Scientist: The target is a protein kinase domain-containing protein from Fagales.

Target sequence: MGTIGYIAPEYGSEGRVSTKGDIYSYGMILLEMITRKKPTDEIFVGELGMRQWIASLRDRMEVVDDGLLRIEDGRDVTALQTILSSILELGLRCSEELPNGRLDIKDVVAKVNKIKLTLLGNRNRGV

Starting binder: DEEDDFGEAIKLLIDLIAELFEYANGDEVKVEPFIKGKPAEDDDDDDEKAYLEFTVYSSNGKERTFTLTSKAFIKLYKRLKKRQ

Co-folded model of the target and the binder:
């Protein structure tokens, strides 16, 4: 029940966890981090789910948790928005409906590491 | 070797959460993951009640909480902790 939104769609057919199912779960966590909404959030009713919600918006950044976009010092938020968009895109690429449409775990590791390094570089330079 | 890559993915996720929130808050943060609920009796069983929670603390006392309920990630996180 509480894990349904994190479990890959094909899992119910096989009854066991697969590598591509694990990537799906990883993707849903990335989306939760950005939106602060669980895939089981009560706003997701009927055919509306996390992915469909994100896809329904003209500007994808509208799903981002307000706490992540807050500018306390008047700092330029553009670099942060770029990072958040990259994480959001990665989460979507990991949670594709079909297993073969999802990234491999090696790609996930490489992409997360690249995002982390970019974020660290921005923090050090203030960009 | 995929299991090792998933272990790295978990470490990078924790780092990413910390770095992102440090950047957004402009302050140092600490991320504390811990397992809640009853873990499965063996590695192949369903962990229906278990979940992994990430709590983010900042120096000004703000916190954010994220819940990870993936059975695969709970298993991988337990393995990572044992190697510590």
């Amino acid at each position: 029940m509480g894990t349904i939104g994190y479990i890959a769609p094909e899992y119910g057919s096989e009854g066991r966890v697969s590598t591509k199912g694990d990537i799906y779960s990883y993707g849903m966590i990335l989306l939760e981090m950005i939106t602060r909404k669980k895939p089981t959030d009560e706003i997701f009713v009927g055919e509306l789910g996390m992915r469909q919600w994100i896809a329904s918006l003209r500007d994808r950044m509208e799903v981002v948790d307000d706490g992540l976009l807050r500018i306390e010092d008047g700092r330029d938020v553009t670099a942060l928005q770029t990072i958040l968009s990259s994480i959001l895109e990665l989460g979507l690429r990991c949670s594709e409906e079909l297993p073969n449409g999802r990234l491999d775990i090696k790609d996930v590791v490489a992409k997360v590491n690249k995002i982390k390094l970019t974020l660290l570089g921005n923090r050090n330079r203030g960009v | 070797d995929e299991e090792d890559d998933f272990g790295e993915a978990i470490k990078l996720l924790i780092d990413l959460i910390a770095e992102l929130f440090e950047y957004a808050n402009g302050d140092e943060v600490k991320v504390e993951p811990f397992i809640k609920g009853k873990p499965a009796e063996d590695d192949d069983d369903d962990d229906e009640k278990a979940y992994l929670e990430f709590t983010v603390y900042s120096s000004n006392g703000k916190e954010r909480t994220f819940t990870l309920t993936s059975k695969a990630f709970i298993k991988l996180y337990k393995r990572l902790k044992k190697r510590q």

All structures and outcomes here are computed predictions, untested by experiment.

Compared with the starting design, does p.Leu12Ala with p.Glu22Ser improve binding?

Colleague: No, predicted binding is on a par. In the binder's first helix, Leu12 lies against target Val109, Val112, Asn113 and Lys116, while alanine reaches only Val112. Ser22 gives up glutamate's salt bridge to target Arg123. Those contacts appear dispensable, but the starting design stays.

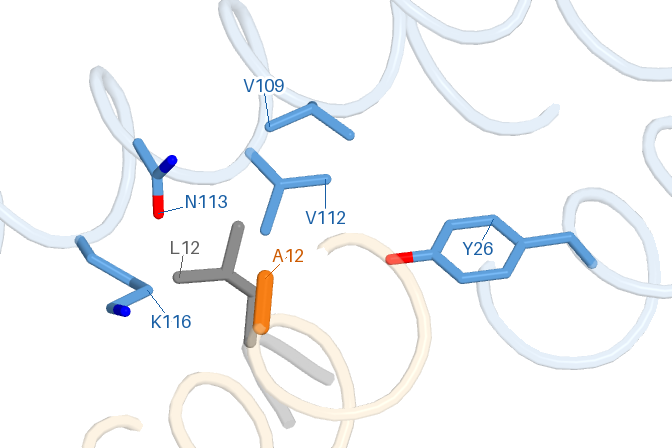
Binder p.Leu12Ala, with the old side chain gray, the new one orange, and target residues including Val109, Val112 and Lys116 blue. Throughout, dashed lines are the polar contacts of just the one model drawn; only those that persist from model to model count as bonds in the text.

Scientist: True or false: p.Leu12Ala with p.Thr69His would outperform the starting design.

Colleague: False, they are predicted to tie. Ala12 again keeps only target Val112. In a binder loop, Thr69 touches target Thr3; histidine adds hydrogen bonds with Thr3 and, through backbone, Ser25, and reaches target Tyr6. Gains and losses may cancel, or both may be small.

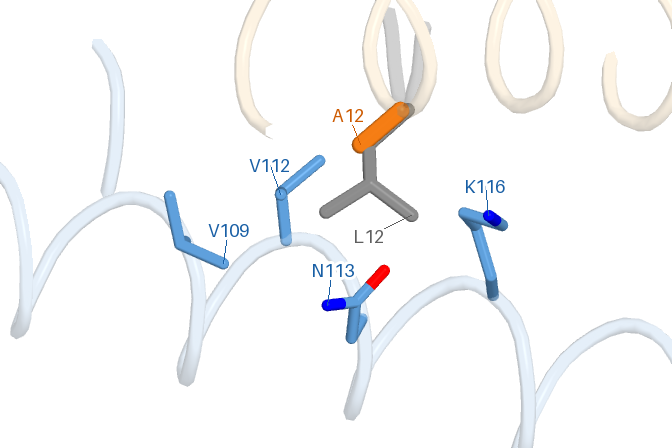
Binder p.Leu12Ala beside target Val109, Val112, Asn113 and Lys116.

Scientist: Would a candidate with p.Glu2Ile and p.Leu16Lys bind less well?

Colleague: Yes, far less well in the prediction. Originally, binder Glu2 hydrogen-bonds to target Thr19, and Leu16 nestles against target Met33 and Ile87. The candidate cannot be placed reliably, so its contacts are unknown. Burying lysine's charge in a greasy patch is a plausible cause, though the two substitutions aren't separated.

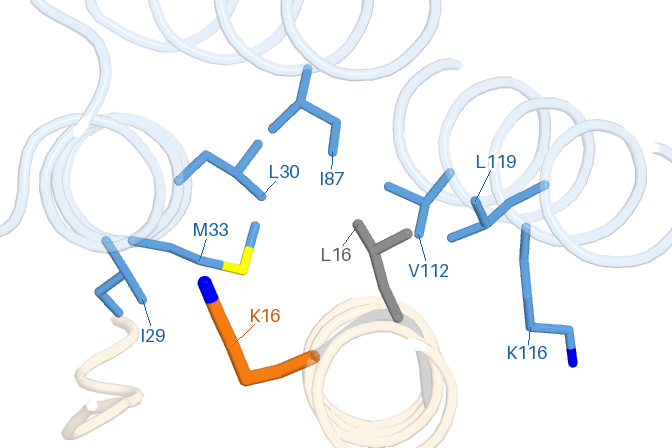
Binder p.Leu16Lys laid onto the earlier design's pose, near target Met33, Ile87 and Val112.

Scientist: What do p.Leu12Met and p.Ala24Met do to the strength of the complex?

Colleague: They are predicted to weaken it. Met12 loses target Lys116, though Ala12 does too without evident harm. Farther along the helix, Met24 still touches target Leu68 but lacks alanine's backbone hydrogen bond with target Arg75, and binder Leu20 parts from that leucine. Extra bulk may unsettle this end of the helix, but either substitution could be responsible.

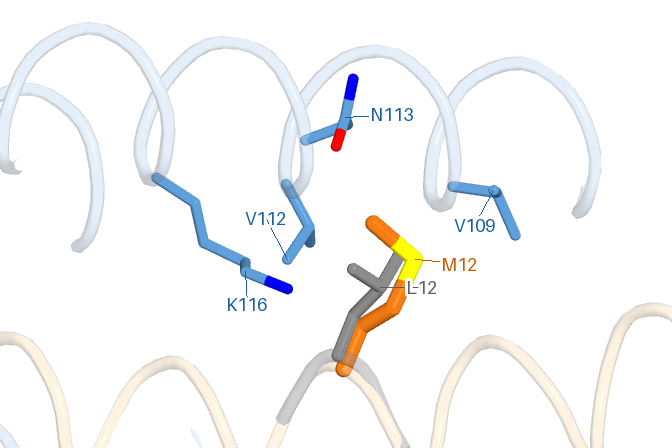
Binder p.Leu12Met beside target Val109, Val112, Asn113 and Lys116.

Scientist: Tighter or looser binding after p.Asp15Glu?

Colleague: Neither, really, as modelled. The longer acid on the first helix keeps the salt bridge to target Lys116 but no longer rests against it. Binder Ala24 gains a backbone hydrogen bond with target Arg70. Either acid seems to serve, and the starting design remains the best design so far.

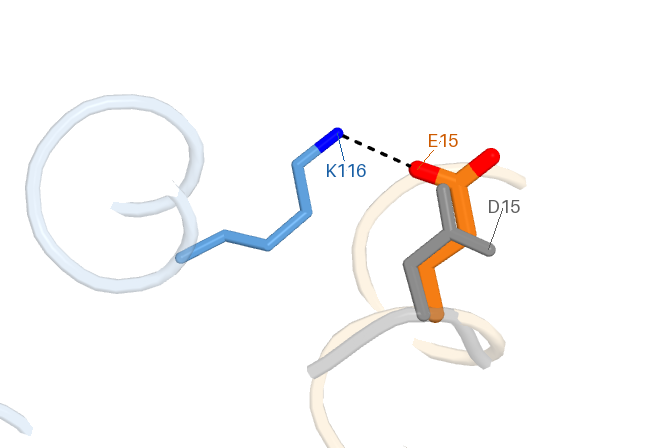
Binder p.Asp15Glu beside target Lys116.

Scientist: Does combining p.Phe6Tyr with p.Thr69His improve binding?

Colleague: Yes, predicted binding improves, and both carry forward. Binder Phe6, in the first helix, sits among target Thr19, Asp22, Ile23 and Ile105. Tyrosine keeps Asp22 and Ile105 and hydrogen-bonds to Thr19's backbone, so a ring with a hydroxyl may suit this partly polar site. His69 again adds target Tyr6 and Ser25 to its Thr3 contact. Elsewhere, binder Phe73 gains target Ile105, while binder Glu2 and Leu16 lose Thr19 and Met33, respectively. Neither substitution appears alone, so the credit goes to the pair.

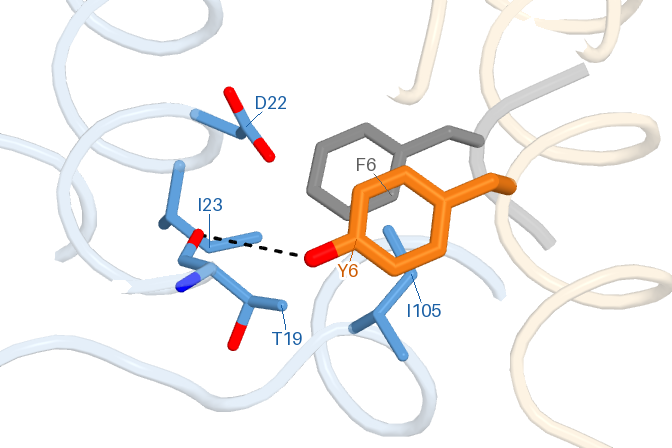
Binder p.Phe6Tyr among target Thr19, Asp22, Ile23 and Ile105.

Scientist: True or false: p.Ala9Ile with p.Leu12Lys would outperform the best design so far.

Colleague: False, it is predicted to underperform badly. Binder Ala9 lies against target Tyr26 with a backbone hydrogen bond. Isoleucine loses that bond while reaching target Ile105 and Val108. Lys12 hydrogen-bonds to target Asn113 but leaves Lys116, and binder Asp15, Glu19 and Leu68 all lose packing. Branched bulk at position 9 may displace the helix, or positive charge may be unwelcome near target Lys116.

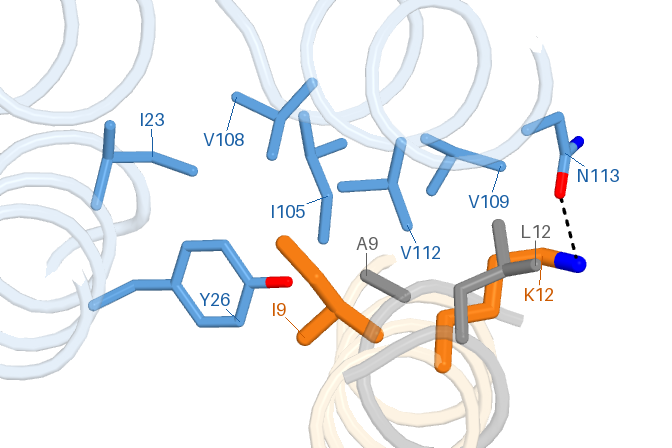
Binder p.Ala9Ile and p.Leu12Lys near target Tyr26, Ile105, Val108 and Asn113.

Scientist: Would p.Glu22Ser alone bind less well?

Colleague: No, it is expected to bind about as well. Glutamate's salt bridge with target Arg123 disappears, and serine only grazes target Arg75 and Arg123. Charge pairs often contribute little when water competes for them, which may apply here. Glu22 stays.

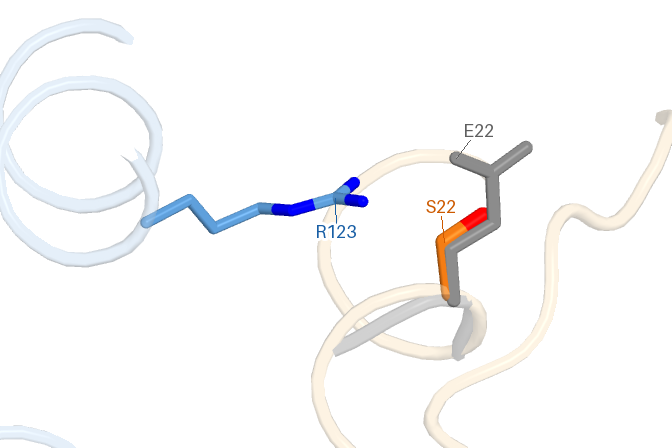
Binder p.Glu22Ser beside target Arg123.

Scientist: How do p.Leu12Met and p.Leu16Ala affect the strength of the complex?

Colleague: They weaken it, by prediction. Met12 again loses target Lys116. Binder Leu16 fits against target Ile87 and Val112, whereas alanine merely brushes Val112 and Leu119, probably leaving hydrophobic space unfilled. Still, both candidates containing Met12 fare worse, so methionine may share the blame.

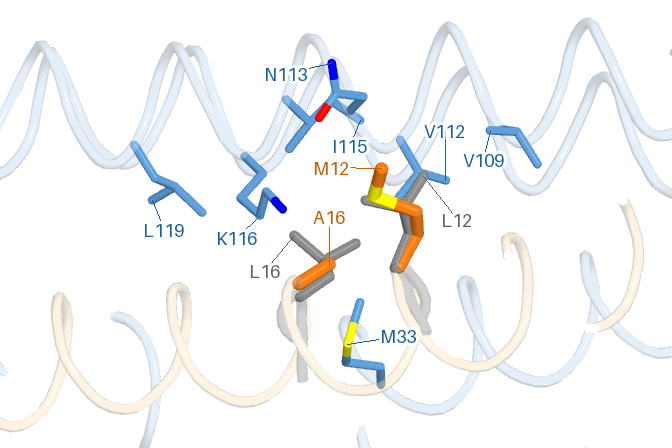
Binder p.Leu12Met and p.Leu16Ala near target Met33, Val112, Lys116 and Leu119.

Scientist: Tighter or looser after p.Ala72Arg?

Colleague: Tighter, as computed, and it carries forward. In the binder's second helix, Ala72 hardly reaches target Asp22. Arginine lies against it and forms a salt bridge, so its length and positive charge likely explain the gain. Other contacts shift too: binder Leu20 gains target Ile87 and binder Thr67 gains a backbone hydrogen bond with target Glu32, while binder Tyr6, Ser70 and Phe73 lose some packing.

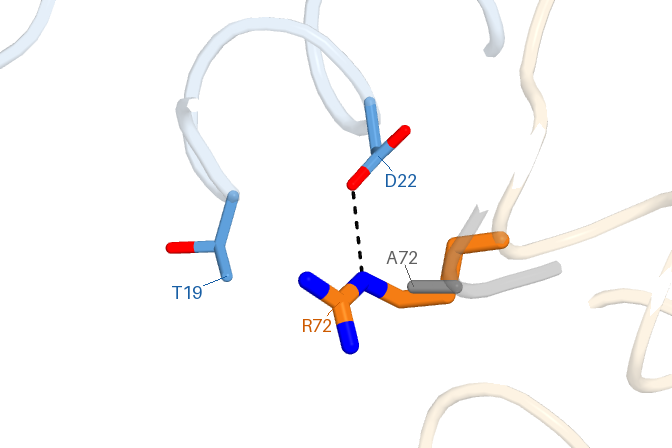
Binder p.Ala72Arg near target Thr19 and Asp22.

Scientist: Against the best design so far, do p.Asn25Leu and p.Thr67Ser improve binding?

Colleague: Yes, modelled binding improves, and both are kept. On the first helix, Asn25 only skims target Arg75, and leucine only skims Arg75 and Gly67. On the third strand, Ser67 trades threonine's hydrogen bond to target Tyr6 for packing and keeps the backbone bond with target Glu32. The binder's own Tyr6 regains target Asp22. These modest changes don't clearly explain the gain or assign it to either substitution.

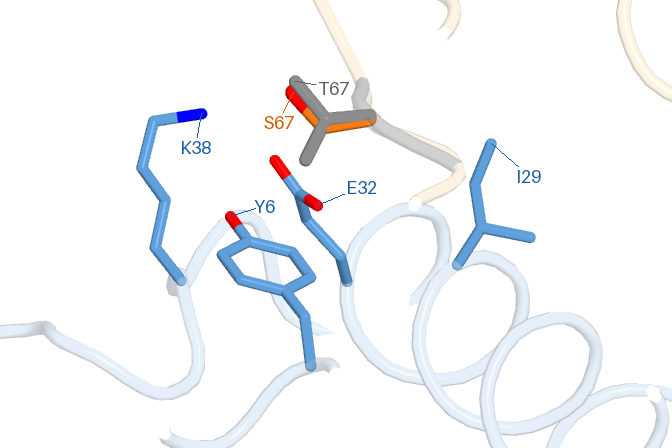
Binder p.Thr67Ser near target Tyr6, Ile29, Glu32 and Lys38.

Scientist: True or false: p.Arg64Trp would outperform that design.

Colleague: False, the prediction is a tie. Binder Arg64, on the third strand, forms a salt bridge with target Asp65 but also presses against the like-charged target Arg36. Tryptophan keeps the Arg36 contact while removing both attraction and repulsion, which may balance out. Arg64 stays.

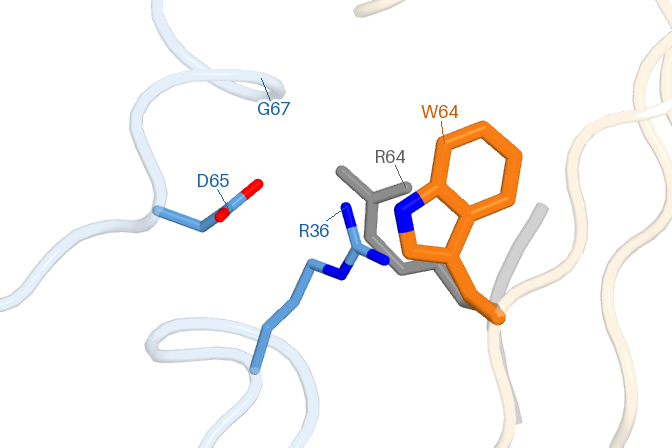
Binder p.Arg64Trp near target Arg36, Asp65 and Gly67.

Scientist: Would p.Leu13Ala together with p.Arg64Trp bind less well?

Colleague: Yes, it is expected to bind less well. Binder Leu13, in the first helix, spans target Tyr26 and Ile29; alanine keeps only Tyr26. Trp64 now hydrogen-bonds to target Glu32 and touches Arg36, Lys37 and Lys38, while binder Tyr6 loses its bond to target Thr19. Since p.Arg64Trp alone ties, trimming Leu13 is the likely cause, although the tryptophan also sits differently.

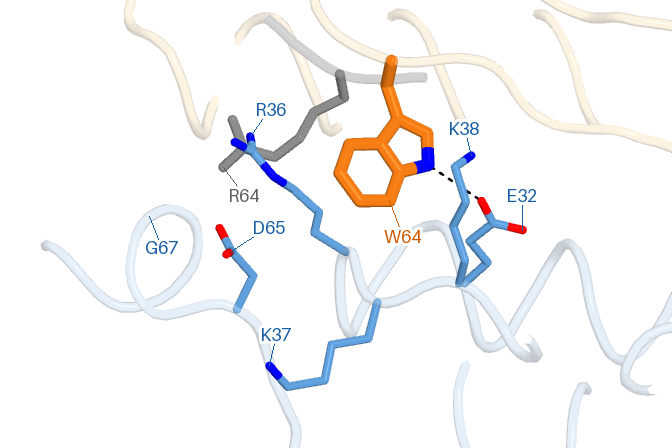
Binder p.Arg64Trp near target Glu32, Arg36, Lys37 and Lys38.

Scientist: What does p.Leu12Ile do to the strength of the complex?

Colleague: Nothing notable is predicted. Isoleucine loses target Val109 but retains Val112, Asn113 and Lys116, and binder Leu16 exchanges target Val112 for Lys116. A similarly sized hydrophobic side chain seems to do the same job, and Leu12 stays.

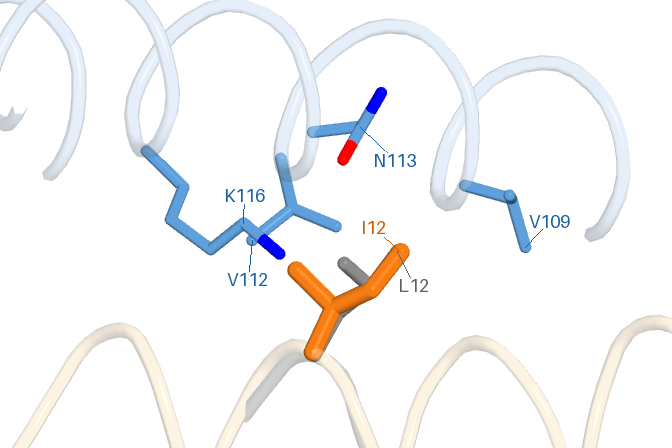
Binder p.Leu12Ile beside target Val109, Val112, Asn113 and Lys116.

Scientist: Tighter or looser with p.Tyr23Phe and p.His69Tyr?

Colleague: Neither, according to the prediction, so they aren't kept. On the first helix, Phe23 loses tyrosine's hydrogen bonds with target Arg75 and Asp76, but still sits among Leu80, Leu119, Asn122 and Arg123. Tyr69 loses target Thr3 while keeping target Tyr6 and the backbone bond with Ser25. The rings may matter more than their polar groups.

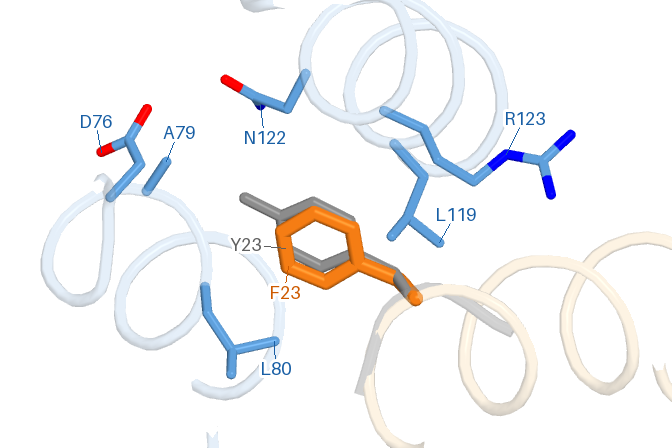
Binder p.Tyr23Phe among target Asp76, Leu80, Leu119, Asn122 and Arg123.

Scientist: Does p.Leu12Gln with p.Arg72Ile improve on the best design so far?

Colleague: No, computed binding is on a par, and neither is adopted. Gln12 keeps leucine's neighbours and hydrogen-bonds to the backbone of target Val109. Ile72 still touches target Asp22 but cannot form the salt bridge. Binder Tyr6 gains a hydrogen bond to target Thr19 and leaves Asp22, which binder Ser70 now rests against. The new contacts may offset the lost charge pair.

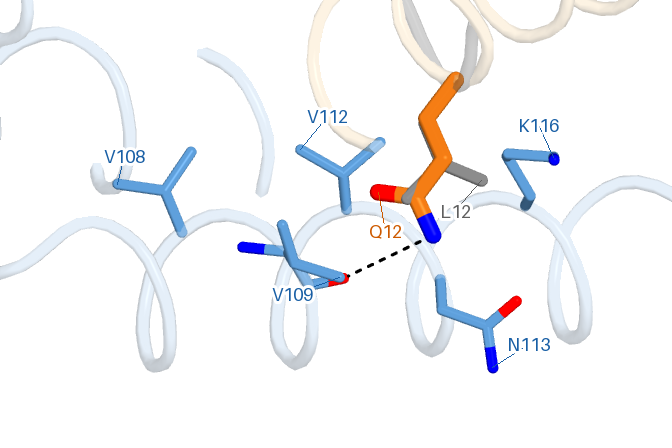
Binder p.Leu12Gln near target Val109, Val112, Asn113 and Lys116.

Scientist: Which design is best overall?

Colleague: The one carrying p.Phe6Tyr, p.Asn25Leu, p.Thr67Ser, p.Thr69His and p.Ala72Arg. It is predicted to bind far better than the start, with a confidently modelled interface.

Its sequence: DEEDDYGEAIKLLIDLIAELFEYALGDEVKVEPFIKGKPAEDDDDDDEKAYLEFTVYSSNGKERTFSLHSKRFIKLYKRLKKRQ

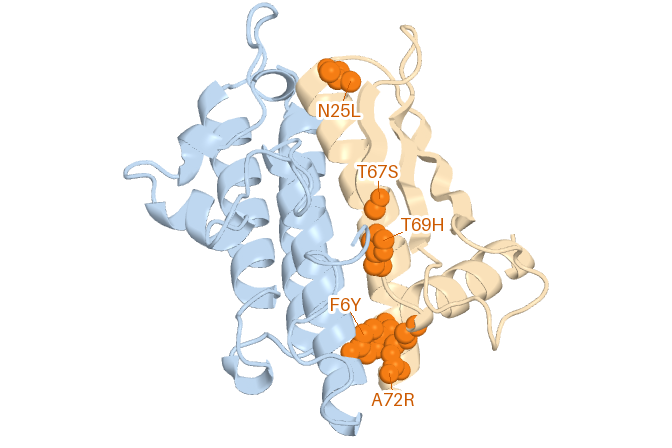
The whole final complex, with the target pale blue, the binder pale orange and side chains that differ from the start as orange spheres.

Scientist: What does this target want from a binder?

Colleague: The predictions favor a hydrophobic face on the first helix: binder Leu13 against target Tyr26 and Ile29, Leu16 and Leu20 around target Ile87, and an aromatic ring at position 23 beside target Leu80 and Leu119. On the third strand, binder Phe66 and Leu68 also cover target Ile29.

Around that core, they favor binder Arg72 pairing with target Asp22, the one gain traced to a single substitution. They also favor binder Tyr6 with His69, rings that pack and hydrogen-bond near target Thr19 and Ser25, and binder Leu25 with Ser67, for less clear reasons.

Binder positions 15, 22 and 64 look tolerant of the changes tried, and candidates with alanine, isoleucine or glutamine at 12 hold level. The predictions argue against shrinking Leu13. On the evidence of paired substitutions only, they also disfavor shrinking or charging Leu16, enlarging Ala9 or Ala24, and placing methionine or lysine at 12.